Mutating an antibody Fv against a Post-SET domain-containing protein

The target was a Post-SET domain-containing protein from an Actinomycetes bacterium, possibly one domain of a longer chain. The site spanned a helix, neighbouring strands and the loops beside them, mixing hydrophobic surface with charged side chains. All structures and outcomes here were computed from models of the interface, not measured.

Target sequence: MTGRDEKPKPAERDLLSEVNAHVHAAARRFQGVEPEPDHWEFTCECGAPDCREAVSLTLAEYEAQRAAGQPVVAPGHRRHA

Starting Fv: VH: EVQLVESGGGLVQPGGSLRLSCAASGFPIEVYLIHWVRQAPGKGLEWVARIDTFFGDTRYADSVKGRFTISADTSKNTAYLQMNSLRAEDTAVYYCSRSALLGGGIFRVWGQGTLVTVSS VL: DIQMTQSPSSLSASVGDRVTITCRASQDISKFLAWYQQKPGKAPKLLIYSASKLQSGVPSRFSGSRSGTDFTLTISSLQPEDFATYYCQQSYSDPLTFGQGTKVEIK

Predicted starting complex, target first:
Amino acid sequence: MTGRDEKPKPAERDLLSEVNAHVHAAARRFQGVEPEPDHWEFTCECGAPDCREAVSLTLAEYEAQRAAGQPVVAPGHRRHA
Amino acid sequence: EVQLVESGGGLVQPGGSLRLSCAASGFPIEVYLIHWVRQAPGKGLEWVARIDTFFGDTRYADSVKGRFTISADTSKNTAYLQMNSLRAEDTAVYYCSRSALLGGGIFRVWGQGTLVTVSS
Amino acid sequence: DIQMTQSPSSLSASVGDRVTITCRASQDISKFLAWYQQKPGKAPKLLIYSASKLQSGVPSRFSGSRSGTDFTLTISSLQPEDFATYYCQQSYSDPLTFGQGTKVEIK
């Protein structure tokens, strides 16, 4: 269990949201102002201890979730209060 | 359009050095983990190393620790494996692969592989 | 390190047969197991992840299941294109480790 013991667990939702912001920023730099959307893999922000799900979204879909204050979650997942 | 292309394999004598490249296209490498996985002729798969350029983290299998160094140049969208003090048992096809930045370890995209032969 | 013990090492089967391949982890790895198919001269291809989730584009005749530390890959009706070597791999913790492989030969 060396890998599990070495890496501190991400601070729940804050780290997950920060990783997704990084994915978005890097994807925007790579894609630029591309008119046709490509899908990018974001991490599920549900916070469940064993969730490692990816969520496929366009940059526009991700931006809409952020603008609405909604977490990025895999189908059937939800963020608990 | 998502691709990984390995290069730099070849024949080298024991104790020698070789540097492999893994050129990525269709995605920026800083949003994935990049791994090297090798396969000796007629044998199974062995994970070798990974790099996370966002967190600045690297990991190695015990069999290569201290001899191999994984690195990346995000401006060239390329990862590297520097292999020093090569041994006959390092003879393998070397694949690069990517996995998700968090919860990594599932190899969804693979390169074609590059052959490294360590022989006198 | 987590050892993955795969069985059988090889098998022969006819088109249409149901084939099962098993993989045992040396410790609990939760559901974090993947299955790959590799054909000669080619890179591995992901079939199943998280023990039972089918990768996009993989035929539905492939399935995976888990019972504790025992994992099974099933091909419900073997096809000629399924001649390959199959590997399990734990994605739970570093170092990532693979089973030794199962060679499936078509009669």

Antibody residues carry H: or L: for the heavy or light chain and are numbered sequentially along each; target residues have no prefix. Each mutant was built on, and compared with, the working design, meaning the best one up to that point.

The first mutation, H:Pro28Leu, replaced a CDR-H1 proline that lay against Ala26, Phe30 and Trp40. With it in place, predicted binding fell. The complex could not be modelled with confidence, so there were no new contacts to read. The compact ring may have suited that aromatic patch, or helped hold the loop in shape.

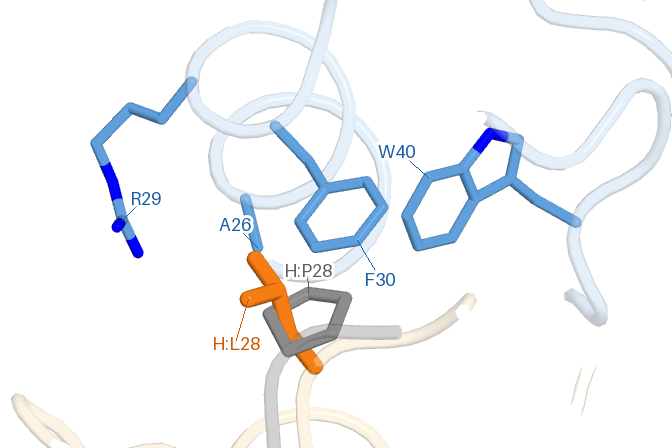
H:Pro28Leu near Ala26, Arg29, Phe30 and Trp40, with the old side chain gray, the new one orange and target residues blue. Only one of the repeated predictions is pictured each time, with dashes for its possible hydrogen bonds; the text follows the consensus of the predictions, so the two can differ.

In H:Phe55Leu + H:Arg59Tyr + L:Ser93Gly, only the phenylalanine had been engaging the target, at Leu15 and Val19 on the helix. Predicted affinity was maintained, and the working design stayed as it was. Leucine just grazed Leu15 and the other two positions remained out of contact, suggesting that the ring's packing had been worth little.

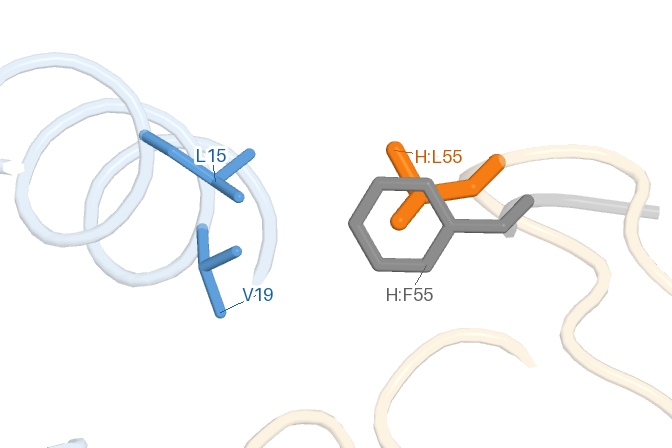
H:Phe55Leu beside Leu15 and Val19.

H:Leu102Phe enlarged a CDR-H3 residue that rested on Val19. Following this mutation, the complex showed essentially unchanged predicted binding, and the leucine was kept. The ring reached Lys7, Pro8, Leu16 and Thr43 as well as Val19. Some of that extra surface lay on the possibly mobile N-terminal stretch, which may be why it bought nothing.

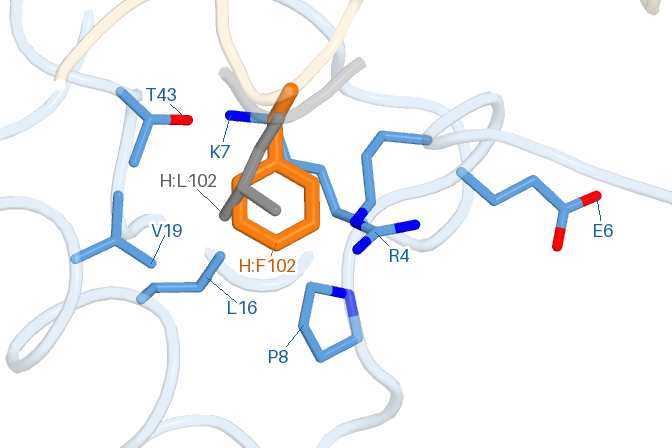
H:Leu102Phe among Lys7, Pro8, Leu16, Val19 and Thr43.

H:Arg59Ser removed a CDR-H2 charge that had no lasting partner on the target. The mutant was expected to bind about equally well and was not adopted. Serine found no partner either, so this position appeared to matter little, consistent with the earlier tyrosine.

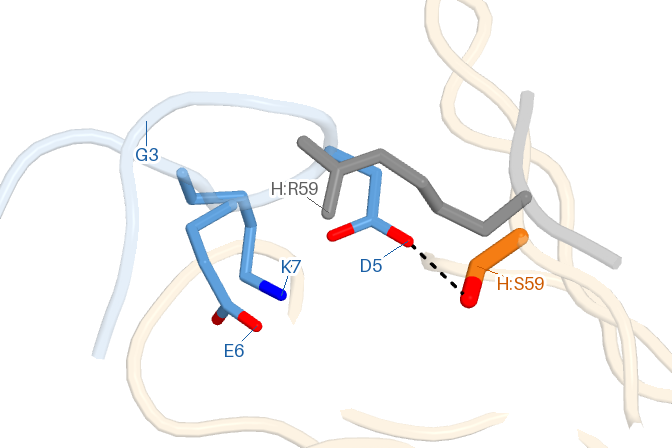
H:Arg59Ser with Gly3, Asp5, Glu6 and Lys7.

H:Phe55Met returned to the ring lying on Leu15 and Val19. With methionine there, predicted binding rose, and this became the working design. The contacts did not explain it, since methionine held no persistent contact in this model, although later models placed it on Leu15. A flexible, unbranched chain may simply have fitted beside the helix more easily than phenylalanine or leucine.

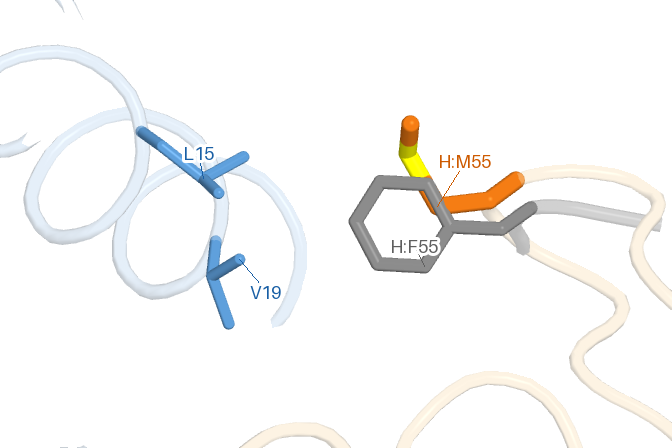
H:Phe55Met beside Leu15 and Val19.

H:Leu33Ser altered a CDR-H1 residue that made no regular contact with the target. Computed affinity worsened. Serine made none either, so any cause was probably indirect; the leucine may have supported the neighbouring binding loops.

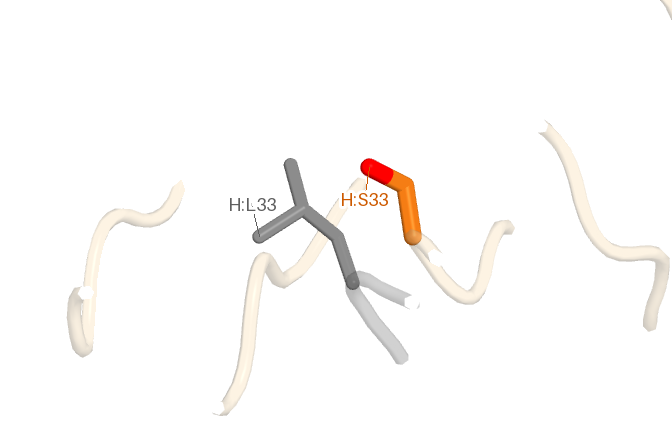
H:Leu33Ser, with no target residue close enough to draw.

Next came H:Phe27Arg + H:Ala100Ile + L:Phe32Tyr. H:Phe27 had only brushed Phe30, H:Ala100 had no settled contact, and L:Phe32 lay on Asp50 and Arg52. Following these mutations, the complex showed improved predicted binding, and all three entered the working design.

H:Arg27 formed a salt bridge with Asp38, hydrogen-bonded to the His39 backbone and leaned on Trp40. H:Ile100 covered Glu41, Thr43 and Ala54 on the strands. L:Tyr32 packed against Arg52 and Glu53, with hydrogen bonds to the backbone of the former and to the latter. Elsewhere, H:Val31 reached Trp40, H:Phe54 reached Glu18, and H:Gly104 paired backbone to backbone with Arg52, while L:Ser91 lost its bond to that residue. Each new side chain looked well matched to its surroundings, but the credit could not be divided among them.

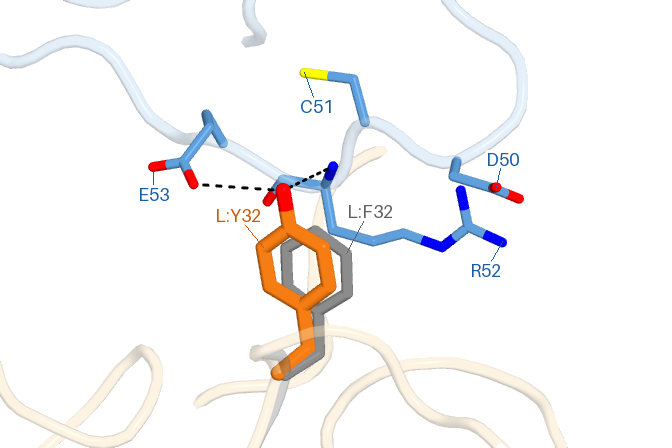
L:Phe32Tyr by Asp50, Cys51, Arg52 and Glu53, with the old binder laid onto the new pose.

H:Arg27Phe + H:Ile100Ala + H:Gly104Asp reverted the residues facing Asp38 and the strands, and gave a side chain to the glycine bonded to Arg52. This mutant was expected to bind far worse. The pose moved, the Asp38 and His39 interactions vanished, and alanine hardly reached Glu41 and Ala54. H:Asp104 kept the backbone bond, but L:Tyr32 lost its hydrogen bond to Glu53. Both the lost contacts and a new carboxylate near an acidic surface could have contributed.

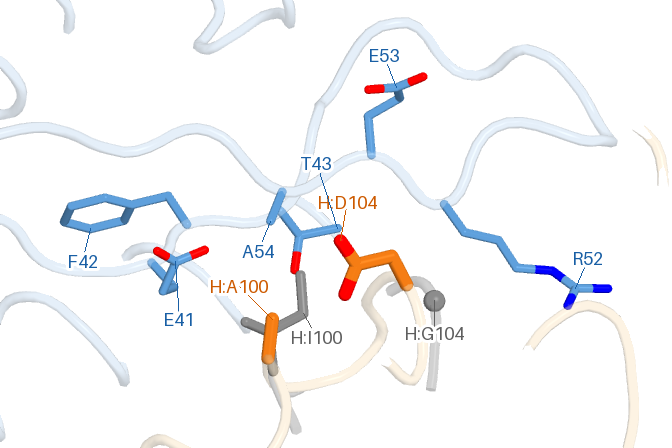
H:Ile100Ala and H:Gly104Asp with Glu41, Thr43, Arg52, Glu53 and Ala54.

H:Tyr32His + H:Ile100Trp + H:Gly103Tyr changed a tyrosine without a stable contact, the isoleucine on the strands, and a glycine that skimmed Thr43 and Arg52. With these in place, predicted binding fell sharply. Tryptophan added Phe42, H:Tyr103 met Pro8 and Arg52, and the histidine stayed unengaged. But the binder shifted, taking H:Leu102 off Leu15 and Leu16 and H:Phe54 off Glu18. Two large rings in CDR-H3 may have levered it away from the helix.

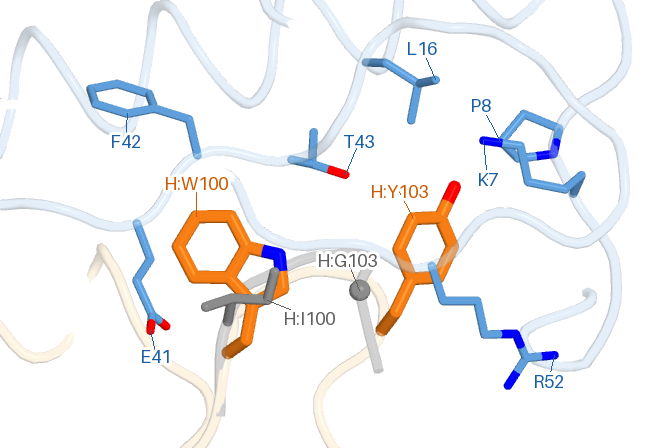
H:Ile100Trp and H:Gly103Tyr among Pro8, Glu41, Phe42, Thr43 and Arg52.

H:Glu30Leu replaced a glutamate that lay along His22 and Ala26, bonded to His22 through its backbone and formed a salt bridge with Arg29. Modelled affinity worsened. Leucine preserved the packing and the backbone bond but could not pair with Arg29, and H:Val31 left Trp40. A new H:Arg108 bridge to Glu41 did not compensate, which pointed to the value of the acid at position 30.

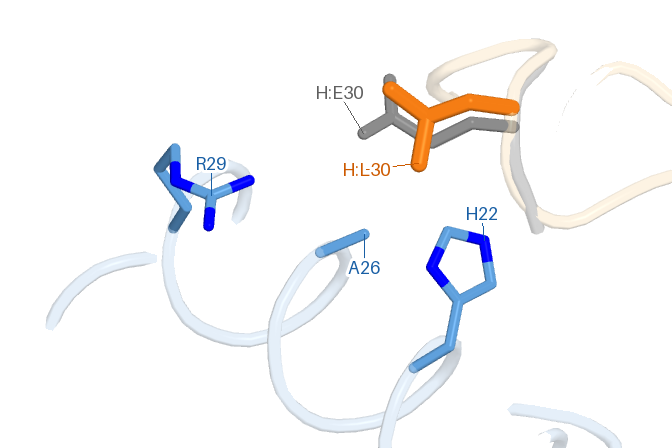
H:Glu30Leu against His22, Ala26 and Arg29.

H:Arg27Phe + H:Glu30Asp + H:Leu33Ser altered the partners of Asp38 and Arg29, along with the non-contacting leucine. The complex then showed impaired predicted binding. Phenylalanine made only glancing contact with Phe30 and Trp40. Aspartate hydrogen-bonded to His22 but was apparently too short for Arg29. Both salt bridges were gone, though H:Leu33Ser had already been unfavourable alone, so the blame could not be assigned.

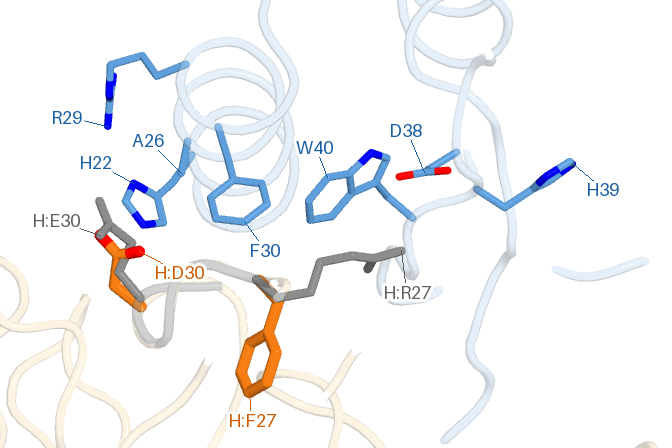
H:Glu30Asp and H:Arg27Phe with His22, Arg29, Phe30, Asp38 and Trp40.

H:Glu30His + H:Tyr32Arg + L:Tyr32His touched the Arg29 partner, the unengaged heavy-chain tyrosine, and the light-chain tyrosine holding Arg52 and Glu53. The mutant was expected to bind much worse. No reliable placement emerged, so its contacts were unknown. Disturbing both ends of the interface at once may have been too much.

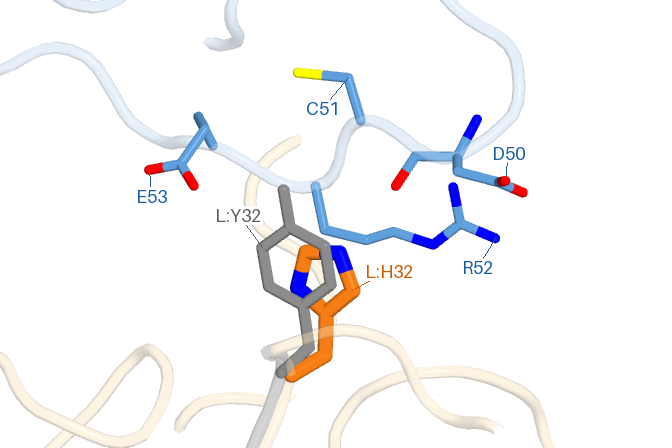
L:Tyr32His near Asp50, Arg52 and Glu53, with the mutant laid onto the earlier design's pose.

L:Tyr32Ser changed that same Arg52 and Glu53 partner on its own. With serine in place, predicted binding dropped. It scarcely reached Asp50, the pose shifted, and H:Gly104 lost its bond to Arg52. New contacts from L:Ser30 to Asp50 and L:Lys53 to Glu53 did not make up the difference. The tyrosine probably helped seat this target loop, although removing ring and reach together could not separate packing from hydrogen bonding.

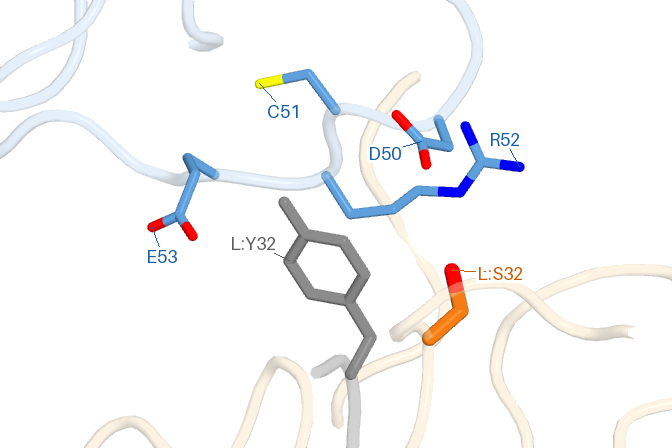
L:Tyr32Ser beside Asp50, Cys51, Arg52 and Glu53.

H:Leu101Tyr + L:Tyr32Ala + L:Ser50Phe involved a leucine on Val19, the same light-chain tyrosine, and a CDR-L2 serine that stood clear of the target. Computed affinity worsened greatly. H:Tyr101 kept Val19 and gained a backbone hydrogen bond to Thr43, and L:Phe50 settled on Arg52 and Glu53. Alanine, however, lost hold of the target, and the H:Gly104 bond to Arg52, the L:Lys31 bridge to Glu53 and L:Tyr92 packing on Asp50 all disappeared. A ring supplied from another loop apparently could not stand in for L:Tyr32.

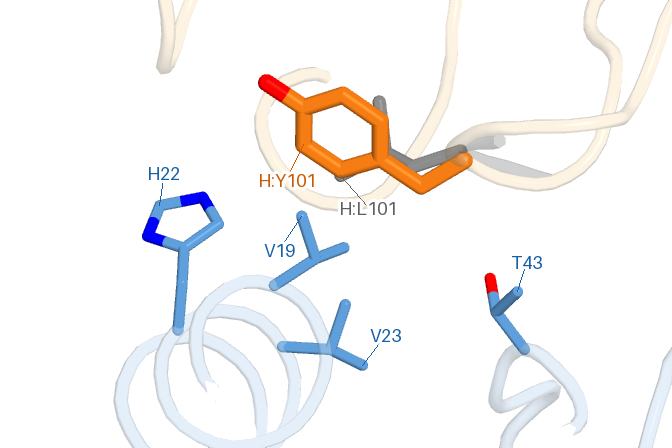
H:Leu101Tyr with Val19, His22, Val23 and Thr43.

H:Phe54Thr shrank a CDR-H2 ring that spanned Glu18, Val19 and His22. Following the mutation, the modelled complex showed weaker binding. Threonine touched and hydrogen-bonded to His22 but left the other two uncovered. Broad contact across the helix seemed to be worth more here than one polar bond.

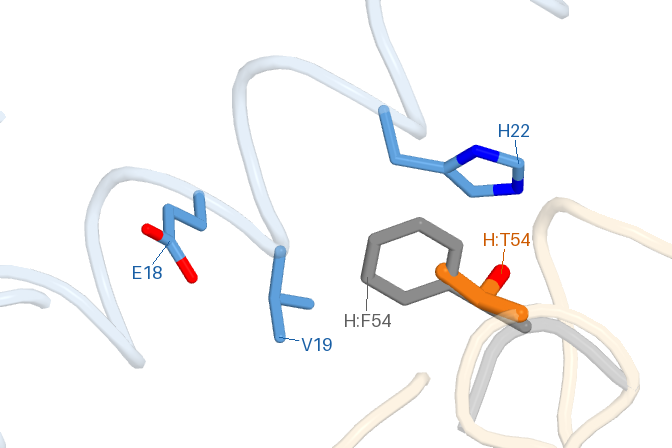
H:Phe54Thr against Glu18, Val19 and His22.

H:Arg27Tyr + L:Ser50Tyr + L:Ser91Gly replaced the arginine bound to Asp38, His39 and Trp40, plus two serines then without firm contacts. This mutant was expected to bind about as well, and it was not carried forward. H:Tyr27 only skimmed Phe30 and Trp40, and the glycine stayed out of contact. L:Tyr50 packed against Glu53 and bonded to the Ala54 backbone, while L:Tyr32 and L:Lys53 lost their polar links to Glu53. H:Tyr32 and H:Arg108 picked up Glu41. Gains may have offset losses; in this combination, at least, the Asp38 bridge was dispensable.

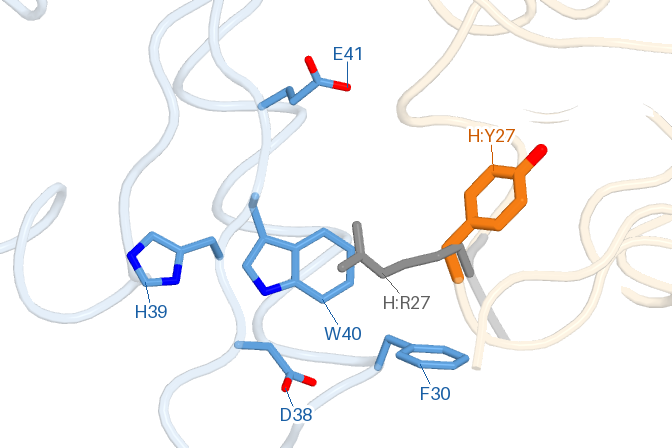
H:Arg27Tyr near Phe30, Asp38, His39, Trp40 and Glu41.

L:Tyr92Ala trimmed a CDR-L3 residue that lay on Asp50 and Arg52 and bonded to Arg52 through its backbone. With alanine there, predicted binding fell. That bond survived, but the packing went, as did the hydrogen bonds from H:Gly104 and L:Tyr32 to the Arg52 backbone. New bonds from L:Ser91 to Arg52 and L:Tyr32 to Asp50 were not enough. The ring probably held Arg52 in position for its other partners.

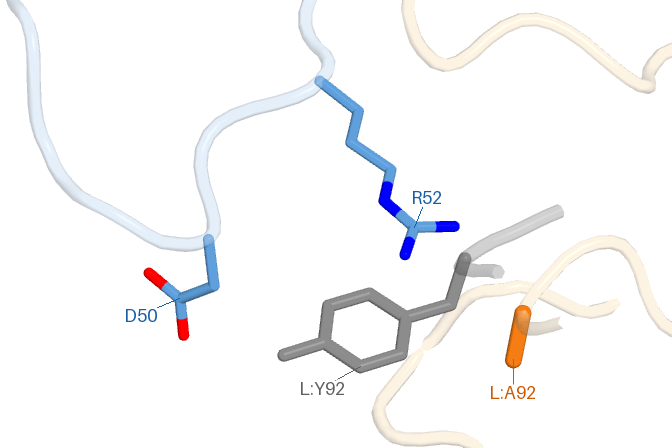
L:Tyr92Ala beside Asp50 and Arg52.

The best design overall therefore carried H:Phe27Arg + H:Phe55Met + H:Ala100Ile + L:Phe32Tyr. It was predicted to bind far better than the starting Fv, with moderate confidence in the modelled interface.

Final Fv: VH: EVQLVESGGGLVQPGGSLRLSCAASGRPIEVYLIHWVRQAPGKGLEWVARIDTFMGDTRYADSVKGRFTISADTSKNTAYLQMNSLRAEDTAVYYCSRSILLGGGIFRVWGQGTLVTVSS VL: DIQMTQSPSSLSASVGDRVTITCRASQDISKYLAWYQQKPGKAPKLLIYSASKLQSGVPSRFSGSRSGTDFTLTISSLQPEDFATYYCQQSYSDPLTFGQGTKVEIK

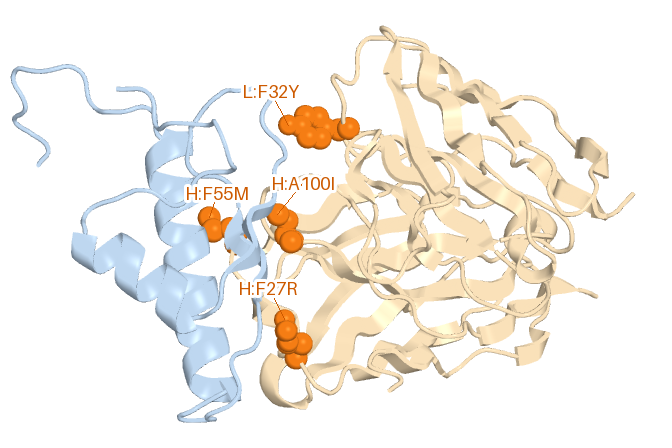
The whole final complex, with the target pale blue, the binder pale orange and side chains that differ from the start as orange spheres.

Along the helix, the predictions favoured hydrophobic cover: an aromatic ring at H:54, flexible methionine at H:55, and the leucines at H:101 and H:102 over Val19, with nothing gained from phenylalanine at H:102. They also favoured proline at H:28 against Phe30 and Trp40, and an acid at H:30 long enough to reach Arg29. At the loop from Asp50 to Glu53, they favoured tyrosines at L:32 and L:92, with L:Lys31 and L:Lys53 meeting Glu53. A medium-sized hydrophobe at H:100 suited the strands and arginine at H:27 suited Asp38, though neither was tested alone and the arginine looked replaceable.

The changes to avoid, by these predictions, were shrinking the rings at H:54, L:32 or L:92, removing the charge at H:30, and swapping H:Leu33 for serine despite its lack of contact. Bulky or acidic additions at H:100, H:103 and H:104 were also suspect, although they appeared only in combinations. Extra contacts alone were a poor guide, and the models favoured keeping hold of the helix and the Arg52 loop together.